# Mutating a minibinder against an endonuclease/exonuclease/phosphatase domain

The target is an endonuclease/exonuclease/phosphatase domain-containing protein from Actinomycetota: MHLTLLSYNIHGGVGLDGVLDLERIAEVVDDSGADVVALQEVDRFRREQSAFEDQPGRLAQRLGMHLAYAANLDDEPPHPGAPRAQYGTALLSRLPLESSTNTLLPCFEGSEQRGLLESTVVVDGQPLRVLGTHLQWDSETERTRQAEAIVAALDDRPVVLLGDLNTTPGSPAYRCLAARLEDAWTLVGEGEGHTFDAEPPPRRIDYVWVGGGVRAVTAQVLPSVASDHRALRVEVSVPG

The starting minibinder has 72 residues: QSFLAQLSPAQLALFQQELQKAMEKFEAARQRRREHGDGDDGDDDDFDDWYFRKYMRRFMIDFKVFINRQQQ

Here is the predicted structure of the unmutated complex.
Amino acid sequence: MHLTLLSYNIHGGVGLDGVLDLERIAEVVDDSGADVVALQEVDRFRREQSAFEDQPGRLAQRLGMHLAYAANLDDEPPHPGAPRAQYGTALLSRLPLESSTNTLLPCFEGSEQRGLLESTVVVDGQPLRVLGTHLQWDSETERTRQAEAIVAALDDRPVVLLGDLNTTPGSPAYRCLAARLEDAWTLVGEGEGHTFDAEPPPRRIDYVWVGGGVRAVTAQVLPSVASDHRALRVEVSVPG
Amino acid sequence: QSFLAQLSPAQLALFQQELQKAMEKFEAARQRRREHGDGDDGDDDDFDDWYFRKYMRRFMIDFKVFINRQQQ
Repeated sequence: MHLTLLSYNIHGGVGLDGVLDLERIAEVVDDSGADVVALQEVDRFRREQSAFEDQPGRLAQRLGMHLAYAANLDDEPPHPGAPRAQYGTALLSRLPLESSTNTLLPCFEGSEQRGLLESTVVVDGQPLRVLGTHLQWDSETERTRQAEAIVAALDDRPVVLLGDLNTTPGSPAYRCLAARLEDAWTLVGEGEGHTFDAEPPPRRIDYVWVGGGVRAVTAQVLPSVASDHRALRVEVSVPG
Repeated sequence: QSFLAQLSPAQLALFQQELQKAMEKFEAARQRRREHGDGDDGDDDDFDDWYFRKYMRRFMIDFKVFINRQQQ
């Protein structure tokens, strides 16, 4: 029972070339053949740089996918009469997303709030926990506490965790996750797997993790200028 | 370089204002890192430099998008 996963930090739809173009994001997702997508840096009615659009809604409609959105930031409207300005993460899926919840992660005062978005998809009658996150960008300590909170939410059930960890292999947050989950890139990836950014230095900071008997089958980083991150595509086999 | 040289005086003033706000946010983030021990080893100016370059690259991209959209 195979499932194709995609992790993609979309930078609010803004590419390496400074062009806002959400259709390029949608094309990367569509061309990947992904069944389940975890997006980070998803704007909803947020700011001029993203045209105040409902990005998660537009992507879900364009791709014909189910949507769960985590508004980790939920601010006052940018002007009178506008909807609330939101920013966070999303799950998109060709399969129904069941029991979606977002758990706020540890946050130092003044830091940007992060979350762990969870849903369940059923693959040939077998439930799979799908977790999406985006760890803190500017604090190794905060990333580590956030990773610890994620680990505390795990059990022995089949699970995948997708996201931008903002850190490289061997870091404290990485090691925390690696104690309970397997990094799909190390299992089946070829080469360095660098995802961020196209400017030097290149780094691998975007991941798909597997646990609870889920097996990684293939892993590919998808080149594109549609974001300053590249999408990470991983095919998995769900037990059962 | 070429992008900044093409800004009008009003756009350059906006750039300077937005850059100042961005630098204040970066310094606040850097202070939080140090207050919580992230800079405890004290020997990695290159690590702080990496955060700064990442942050400024994002700022420049976001500012470029903003200016381009206002011209439409």

The site consists mostly of target loops. The binder's first helix and the loop after it meet target residues 108–111 and 137–141. Its second helix runs from target Arg203 and Phe196, past His11, Glu41 and Asp228, to a patch around Glu48.

All structures and binding effects described here come from computation, and none has been measured. Each design is made from, and compared with, the best one so far, called the template.

## Lysine 54 to asparagine, arginine 69 to tyrosine, glutamine 70 to arginine

Q: In the binder's second helix, Lys54 hydrogen-bonds to target Asn166 and touches Phe196. Binder Arg69 forms a salt bridge with target Glu48 and meets Leu20 and Ala51, while binder Gln70 has no steady partner. What does mutating all three do?

A: The combination is predicted to be advantageous and becomes the template. Asn54 rests against target Phe196 and Asp197, Tyr69 against Glu48, Ala51 and Phe52, and Arg70 takes over the Glu48 salt bridge. Elsewhere, binder Asp46 and Phe47 gain contacts, while Arg33 and Tyr51 lose some. Adding aromatic packing while keeping the charge pair may help, but no single mutation can be credited.

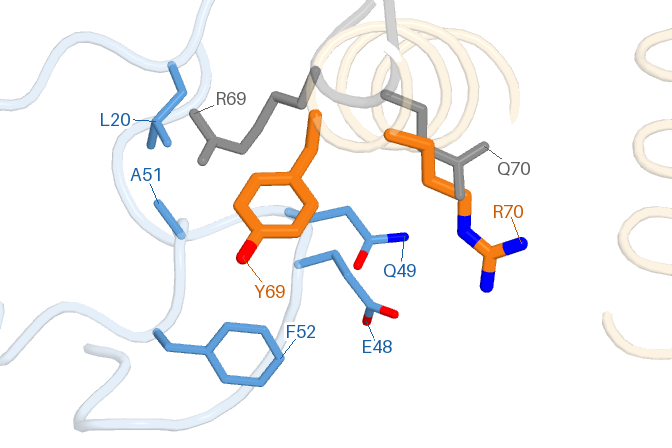
Arginine 69 to tyrosine and glutamine 70 to arginine near target Glu48, Ala51 and Phe52, with old side chains gray, new ones orange and target residues blue. Here and below, any dashes link polar atoms that lie close in one sampled model; the text goes by what most predictions agree on, which may be fewer bonds.

## Arginine 33 to phenylalanine, arginine 58 to lysine, arginine 70 to tyrosine

Q: Binder Arg33, in the first helix, hydrogen-bonds to the backbone of target Asp138. In the second, Arg58 lies against target His11 and bridges Glu41 and Asp228, while Arg70 pairs with target Glu48. Can these arginines be exchanged?

A: The design is computed to be strongly unfavorable. It yields no reliable bound structure, so its contacts cannot be read. Weaker pairing with this acidic site is a plausible cause.

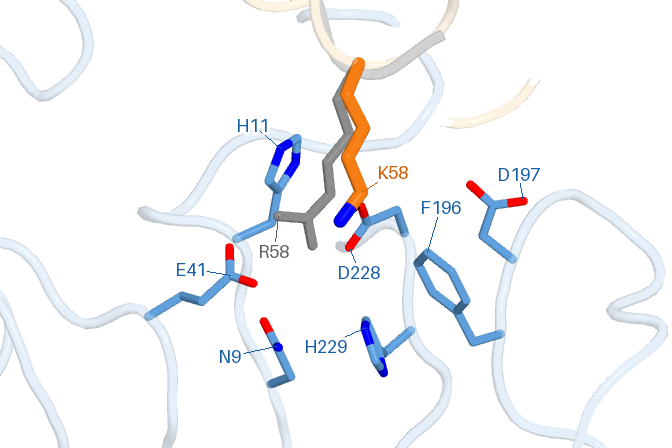
Arginine 58 to lysine, with target His11, Glu41 and Asp228.

## Tryptophan 50 to lysine

Q: Trp50, in the binder's second helix, leans on target Phe196 and Arg203. How does lysine fare there?

A: It is predicted to be tolerated, with no clear change, so the template stays. Lys50 only grazes Arg203, and binder Asp46 loses its salt bridge to that residue. Neither the large ring nor that bridge seems essential.

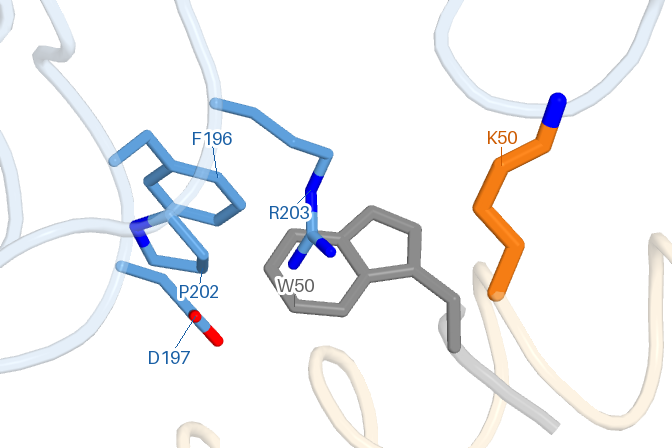
Tryptophan 50 to lysine, beside target Phe196 and Arg203.

## Aspartate 38 to serine, arginine 58 to tyrosine, tyrosine 69 to phenylalanine

Q: Binder loop residue Asp38 hydrogen-bonds to target Ser139, Thr141 and the Glu140 backbone. Arg58 bridges target Glu41 and Asp228, and Tyr69 covers target Glu48, Ala51 and Phe52. What follows from replacing them together?

A: Severe damage is predicted, and the binder cannot be placed with confidence. Tyrosine cannot reproduce the salt bridges of Arg58. Both designs that replace this arginine fail to dock convincingly, which suggests it matters, although neither isolates it.

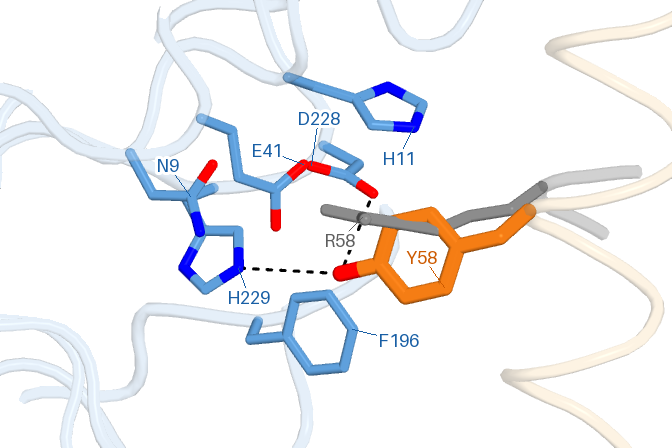
Arginine 58 to tyrosine, with target His11, Glu41 and Asp228.

## Aspartate 38 to histidine, isoleucine 61 to histidine, phenylalanine 66 to asparagine

Q: Binder Asp38 holds target residues 139–141. On the second helix, Ile61 touches target Leu16 and Gly18, and Phe66 touches target Glu48 and Gln49. How does this set compare?

A: It is computed to be highly unfavorable. His38 has no lasting partner, His61 keeps the same neighbors, and Asn66 hydrogen-bonds to Glu48. Binder Asp46 and Phe47 lose contacts, though His36 and Arg57 gain some. The cost may reflect lost Asp38 hydrogen bonds, reduced hydrophobic packing, or both.

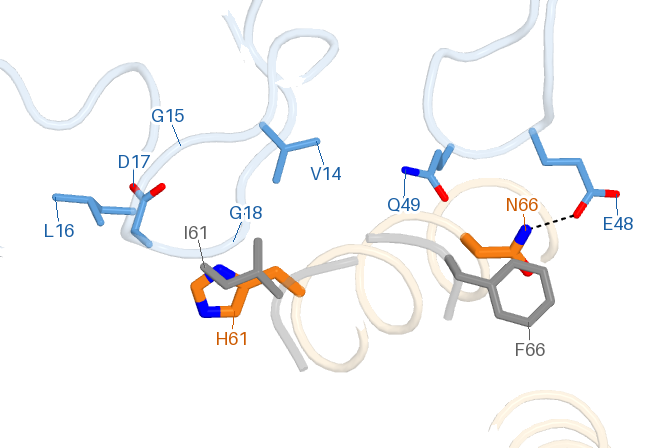
Isoleucine 61 to histidine and phenylalanine 66 to asparagine, near target Leu16, Gly18, Glu48 and Gln49.

## Valine 65 to threonine

Q: Val65, in the binder's second helix, sits among target Val14, Gly18 and Gln49. What happens when a hydroxyl replaces one of its methyl groups?

A: The mutation is predicted to be damaging. Thr65 still meets Val14 and Gln49 and hydrogen-bonds to the Gly18 backbone, while contacts elsewhere shift. The new bond probably fails to repay the cost of stripping water from the hydroxyl.

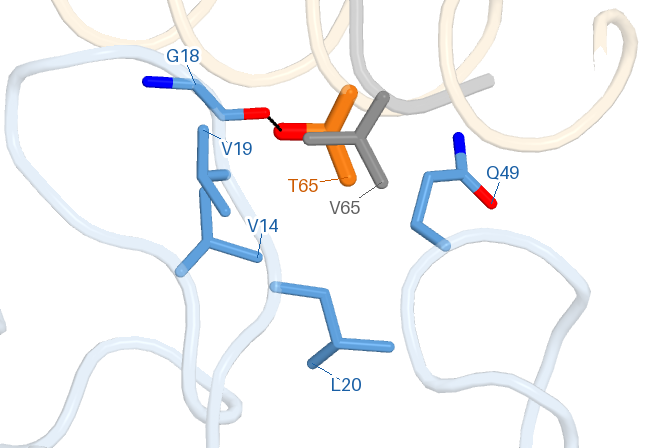
Valine 65 to threonine, among target Val14, Gly18 and Gln49.

## Phenylalanine 66 to leucine

Q: Binder Phe66 lies against target Glu48 and Gln49. What does a smaller hydrophobic side chain do here?

A: Leucine is computed to be favorable, and this design becomes the template. Leu66 touches the same residues, so the contacts alone do not explain the gain. It may simply fit this surface more easily than a rigid ring.

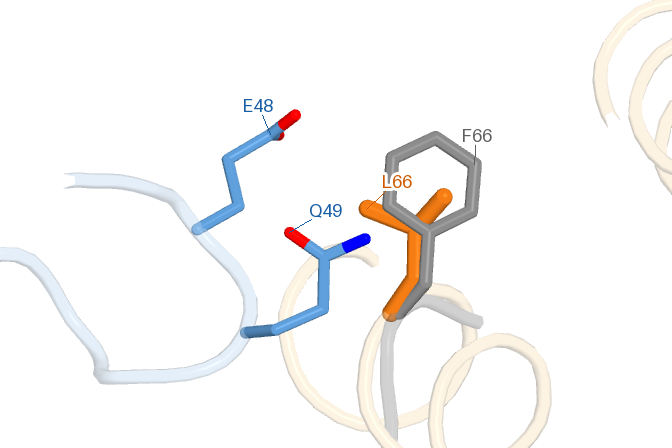
Phenylalanine 66 to leucine, beside target Glu48 and Gln49.

## Aspartate 46 to glutamate

Q: Asp46, early in the binder's second helix, forms a salt bridge with target Arg203. Does a longer acid make a difference?

A: Little difference is predicted, and the template keeps aspartate. Glu46 makes the same bridge, presumably because flexible side chains absorb the extra length.

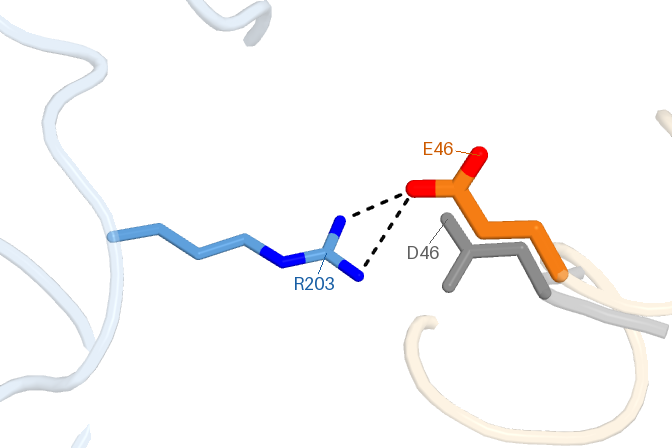
Aspartate 46 to glutamate, with target Arg203.

## Tyrosine 69 to lysine

Q: Binder Tyr69 covers target Glu48, Ala51 and Phe52. How does a positive charge compare with the ring?

A: The swap is computed to be unfavorable. Lys69 only brushes target Leu20, Glu48 and Ala51, and no longer reaches Phe52. The position appears to reward a broad packing surface more than a charge near Glu48.

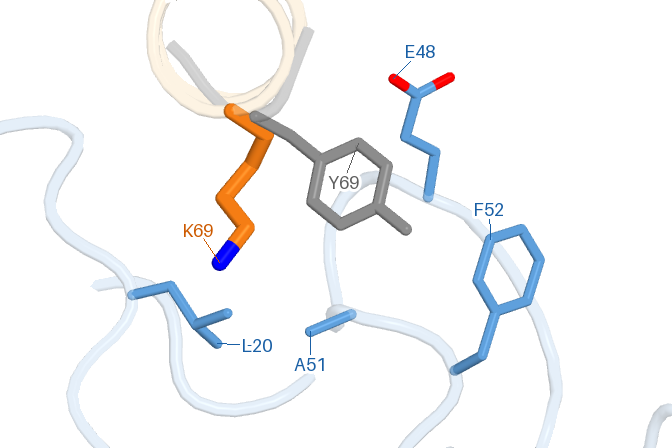
Tyrosine 69 to lysine, near target Leu20, Glu48, Ala51 and Phe52.

## Alanine 29 to proline, tyrosine 51 to histidine, lysine 64 to glutamine

Q: Ala29, in the binder's first helix, nestles against target Trp137 and Asp138. In the second, Tyr51 lightly touches target Trp137, Arg143 and Asn166, and Lys64 skims target Gly18. What is the joint effect?

A: Together the mutations are predicted to be damaging. Pro29 only grazes target Gly110, His51 meets Trp137 and bonds to its backbone, and Gln64 remains peripheral. Binder Arg32 loses contacts, including its salt bridge to target Asp138. Proline may distort the first helix, though it is not tested alone.

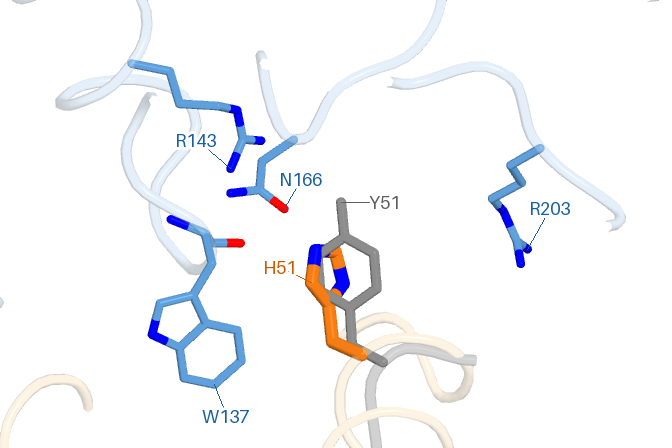
Tyrosine 51 to histidine, near target Trp137, Arg143 and Asn166.

## Arginine 32 to tyrosine, phenylalanine 47 to valine, tyrosine 51 to histidine

Q: Binder Arg32 hydrogen-bonds to target Gly110 and Ser111 and pairs with Asp138. On the second helix, Phe47 rests on target Trp137 and Asp138, while Tyr51 makes only light contact. How does this design fare?

A: It is predicted to be very damaging. Tyr32 lies against target Phe108 and Glu109, Val47 loses steady contact, and His51 again bonds to the Trp137 backbone. Binder Ala29 and His36 also disengage. A looser hold around Trp137 and Asp138 is the likely shared effect.

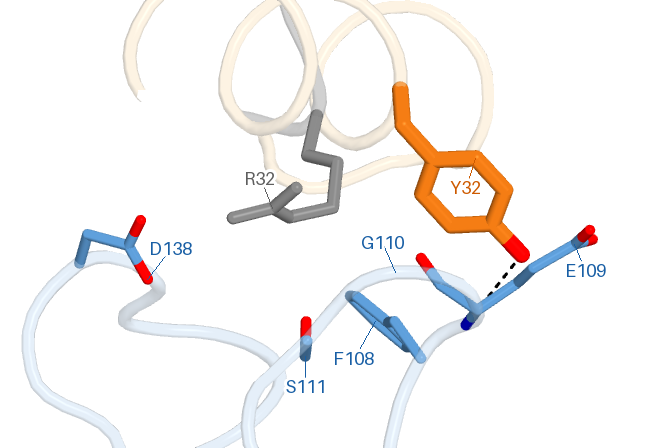
Arginine 32 to tyrosine, with target Phe108, Glu109, Gly110, Ser111 and Asp138.

## Aspartate 38 to glutamate

Q: Binder Asp38 hydrogen-bonds to target Ser139 and Thr141 and to the backbone at Glu140 and Thr141. What does lengthening it do?

A: Glutamate is predicted to be tolerated, without a gain, and is not carried forward. Glu38 preserves these bonds, suggesting that the carboxylate matters more than its reach.

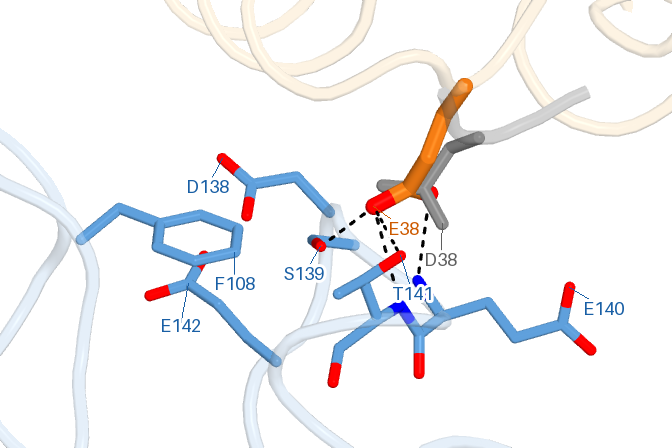
Aspartate 38 to glutamate, beside target Ser139, Glu140 and Thr141.

## Tryptophan 50 to isoleucine

Q: Binder Trp50 contacts target Phe196 and Arg203. What if a compact, branched side chain takes its place?

A: The computed effect is neutral, leaving the template unchanged. Ile50 hardly reaches Arg203, the salt bridge from binder Asp46 disappears, and binder Phe47 leaves target Asp138. As with lysine, packing at position 50 seems to contribute little.

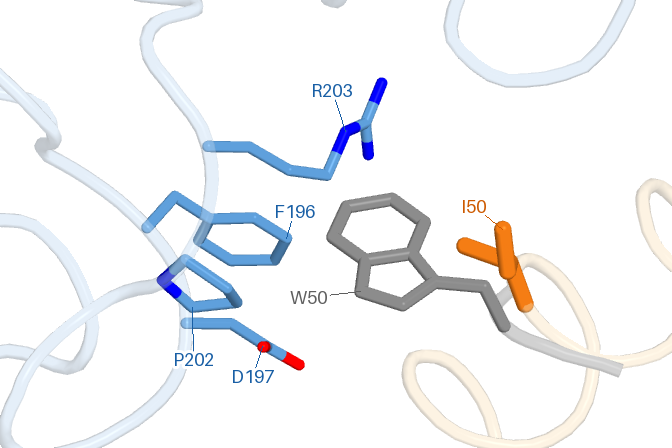
Tryptophan 50 to isoleucine, near target Phe196 and Arg203.

## Alanine 29 to phenylalanine, phenylalanine 47 to methionine, arginine 57 to glutamine

Q: Binder Ala29 and Phe47 both touch target Trp137 and Asp138, and Arg57 in the second helix pairs with target Asp197. What comes of changing all three?

A: The result is computed to be strongly unfavorable. Phe29 keeps the same partners, Met47 has no steady one, and Gln57 trades the salt bridge for a bond to the Asp197 backbone. Crowding at position 29, lost aromatic packing and lost charge could each contribute.

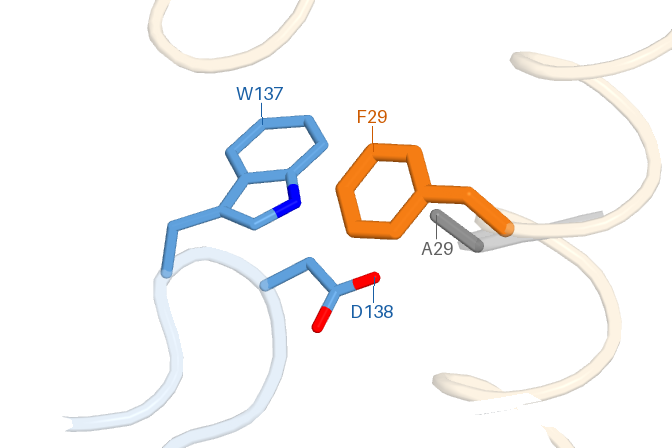
Alanine 29 to phenylalanine, with target Trp137 and Asp138.

## Glycine 42 to glutamate

Q: Gly42, in the binder's loop, has no lasting contact with the target. Does an acidic side chain matter here?

A: It is predicted to be tolerated but brings no improvement, so glycine stays. Glu42 also finds no partner and probably faces solvent.

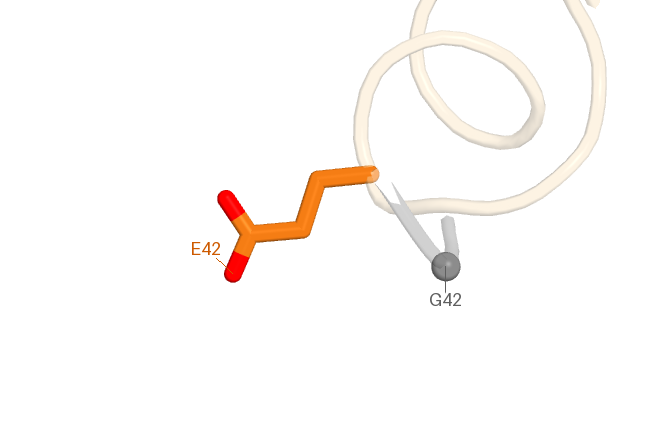
Glycine 42 to glutamate, with the old binder laid onto the new pose and no target residue close enough to draw.

## Glutamine 20 to alanine

Q: Gln20, in the binder's first helix, makes no steady target contact. What does helix-friendly alanine do?

A: Essentially no change is computed, and the template stands. Ala20 also lies away from the target, which likely explains the indifference.

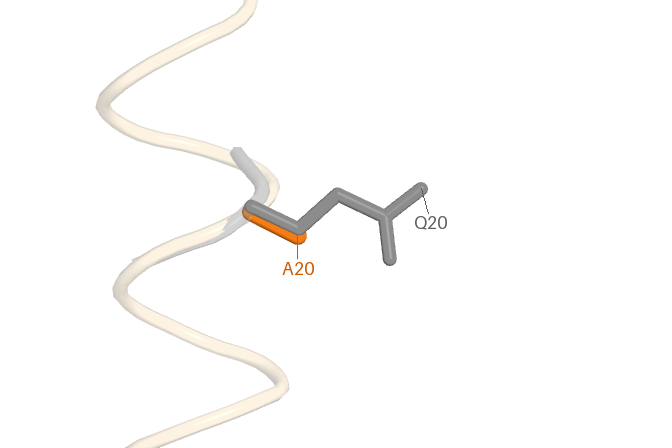
Glutamine 20 to alanine, with no target residue near enough to show.

## Tryptophan 50 to phenylalanine

Q: Binder Trp50 sits against target Phe196 and Arg203. How does a smaller aromatic ring compare?

A: Phenylalanine is predicted to be tolerated, about level with the template, and is not adopted. Phe50 keeps both neighbors and adds target Pro202. Neither gaining nor losing contacts here appears to count for much.

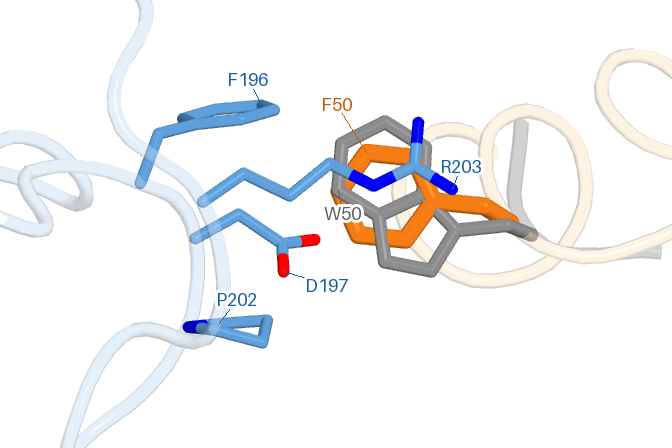
Tryptophan 50 to phenylalanine, beside target Phe196, Pro202 and Arg203.

## Histidine 36 to phenylalanine, aspartate 38 to glutamate, leucine 66 to phenylalanine

Q: His36, in the binder's first helix, touches target Phe108. Asp38 bonds to target residues 139–141, and Leu66 meets target Glu48 and Gln49. What do these mutations do together?

A: They are predicted to be severely damaging. Each new residue keeps its predecessor's partners, though binder Asp46 loses target Arg203 and binder Phe47 loses target Trp137. Glu38 alone is neutral, so suspicion falls on undoing the leucine gain, on Phe36, or on the combination. The contacts do not explain so large a drop.

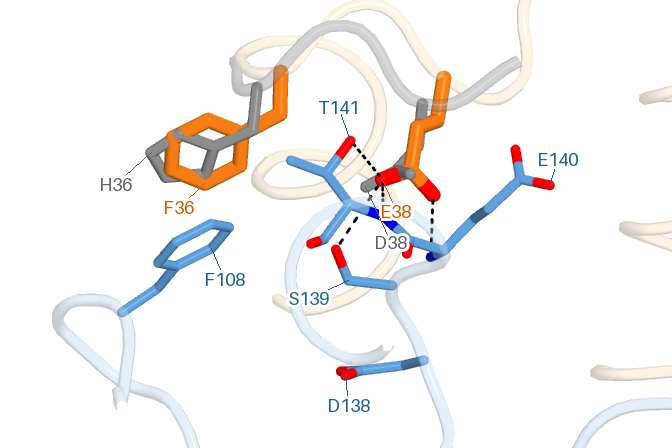
Aspartate 38 to glutamate and histidine 36 to phenylalanine, near target Phe108, Ser139, Glu140 and Thr141.

## The resulting design and what the target wants

The best design overall carries lysine 54 to asparagine, phenylalanine 66 to leucine, arginine 69 to tyrosine and glutamine 70 to arginine. It is predicted to improve on the start, and its interface is modelled with confidence.

Its sequence is: QSFLAQLSPAQLALFQQELQKAMEKFEAARQRRREHGDGDDGDDDDFDDWYFRNYMRRFMIDFKVLINYRQQ

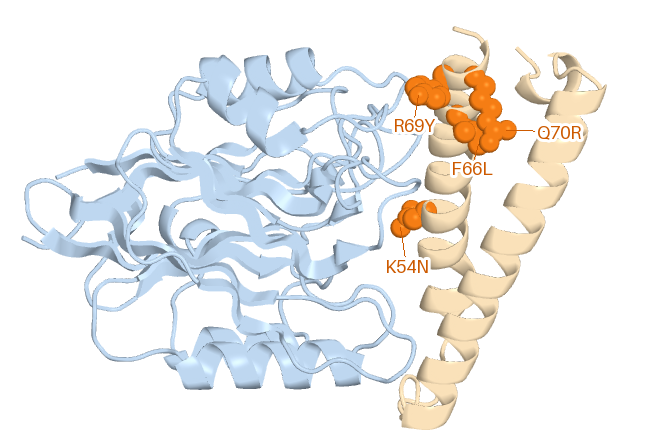
The whole final complex, with the target pale blue, the binder pale orange and side chains that differ from the start as orange spheres.

The clearest preferences, drawn from single mutations, lie late in the binder's second helix. The predictions favor nonpolar valine at 65 against target Val14 and Gly18, leucine over phenylalanine at 66, and tyrosine over lysine at 69 against target Ala51 and Phe52.

Combined mutations give less certain support to the other apparent anchors. They favor keeping binder Arg58 between target Glu41 and Asp228, and binder arginines at 32, 57 and 70 facing target Asp138, Asp197 and Glu48. They also point to a small residue at 29 and an aromatic one at 47 beside target Trp137, and to either acid at 38 for target residues 139–141.

Binder positions 20, 42, 46 and 50 accept the substitutions tried with little predicted effect. The predictions argue against a hydroxyl at 65 or lysine at 69 and, more tentatively, against proline in the first helix or removing the charged anchors.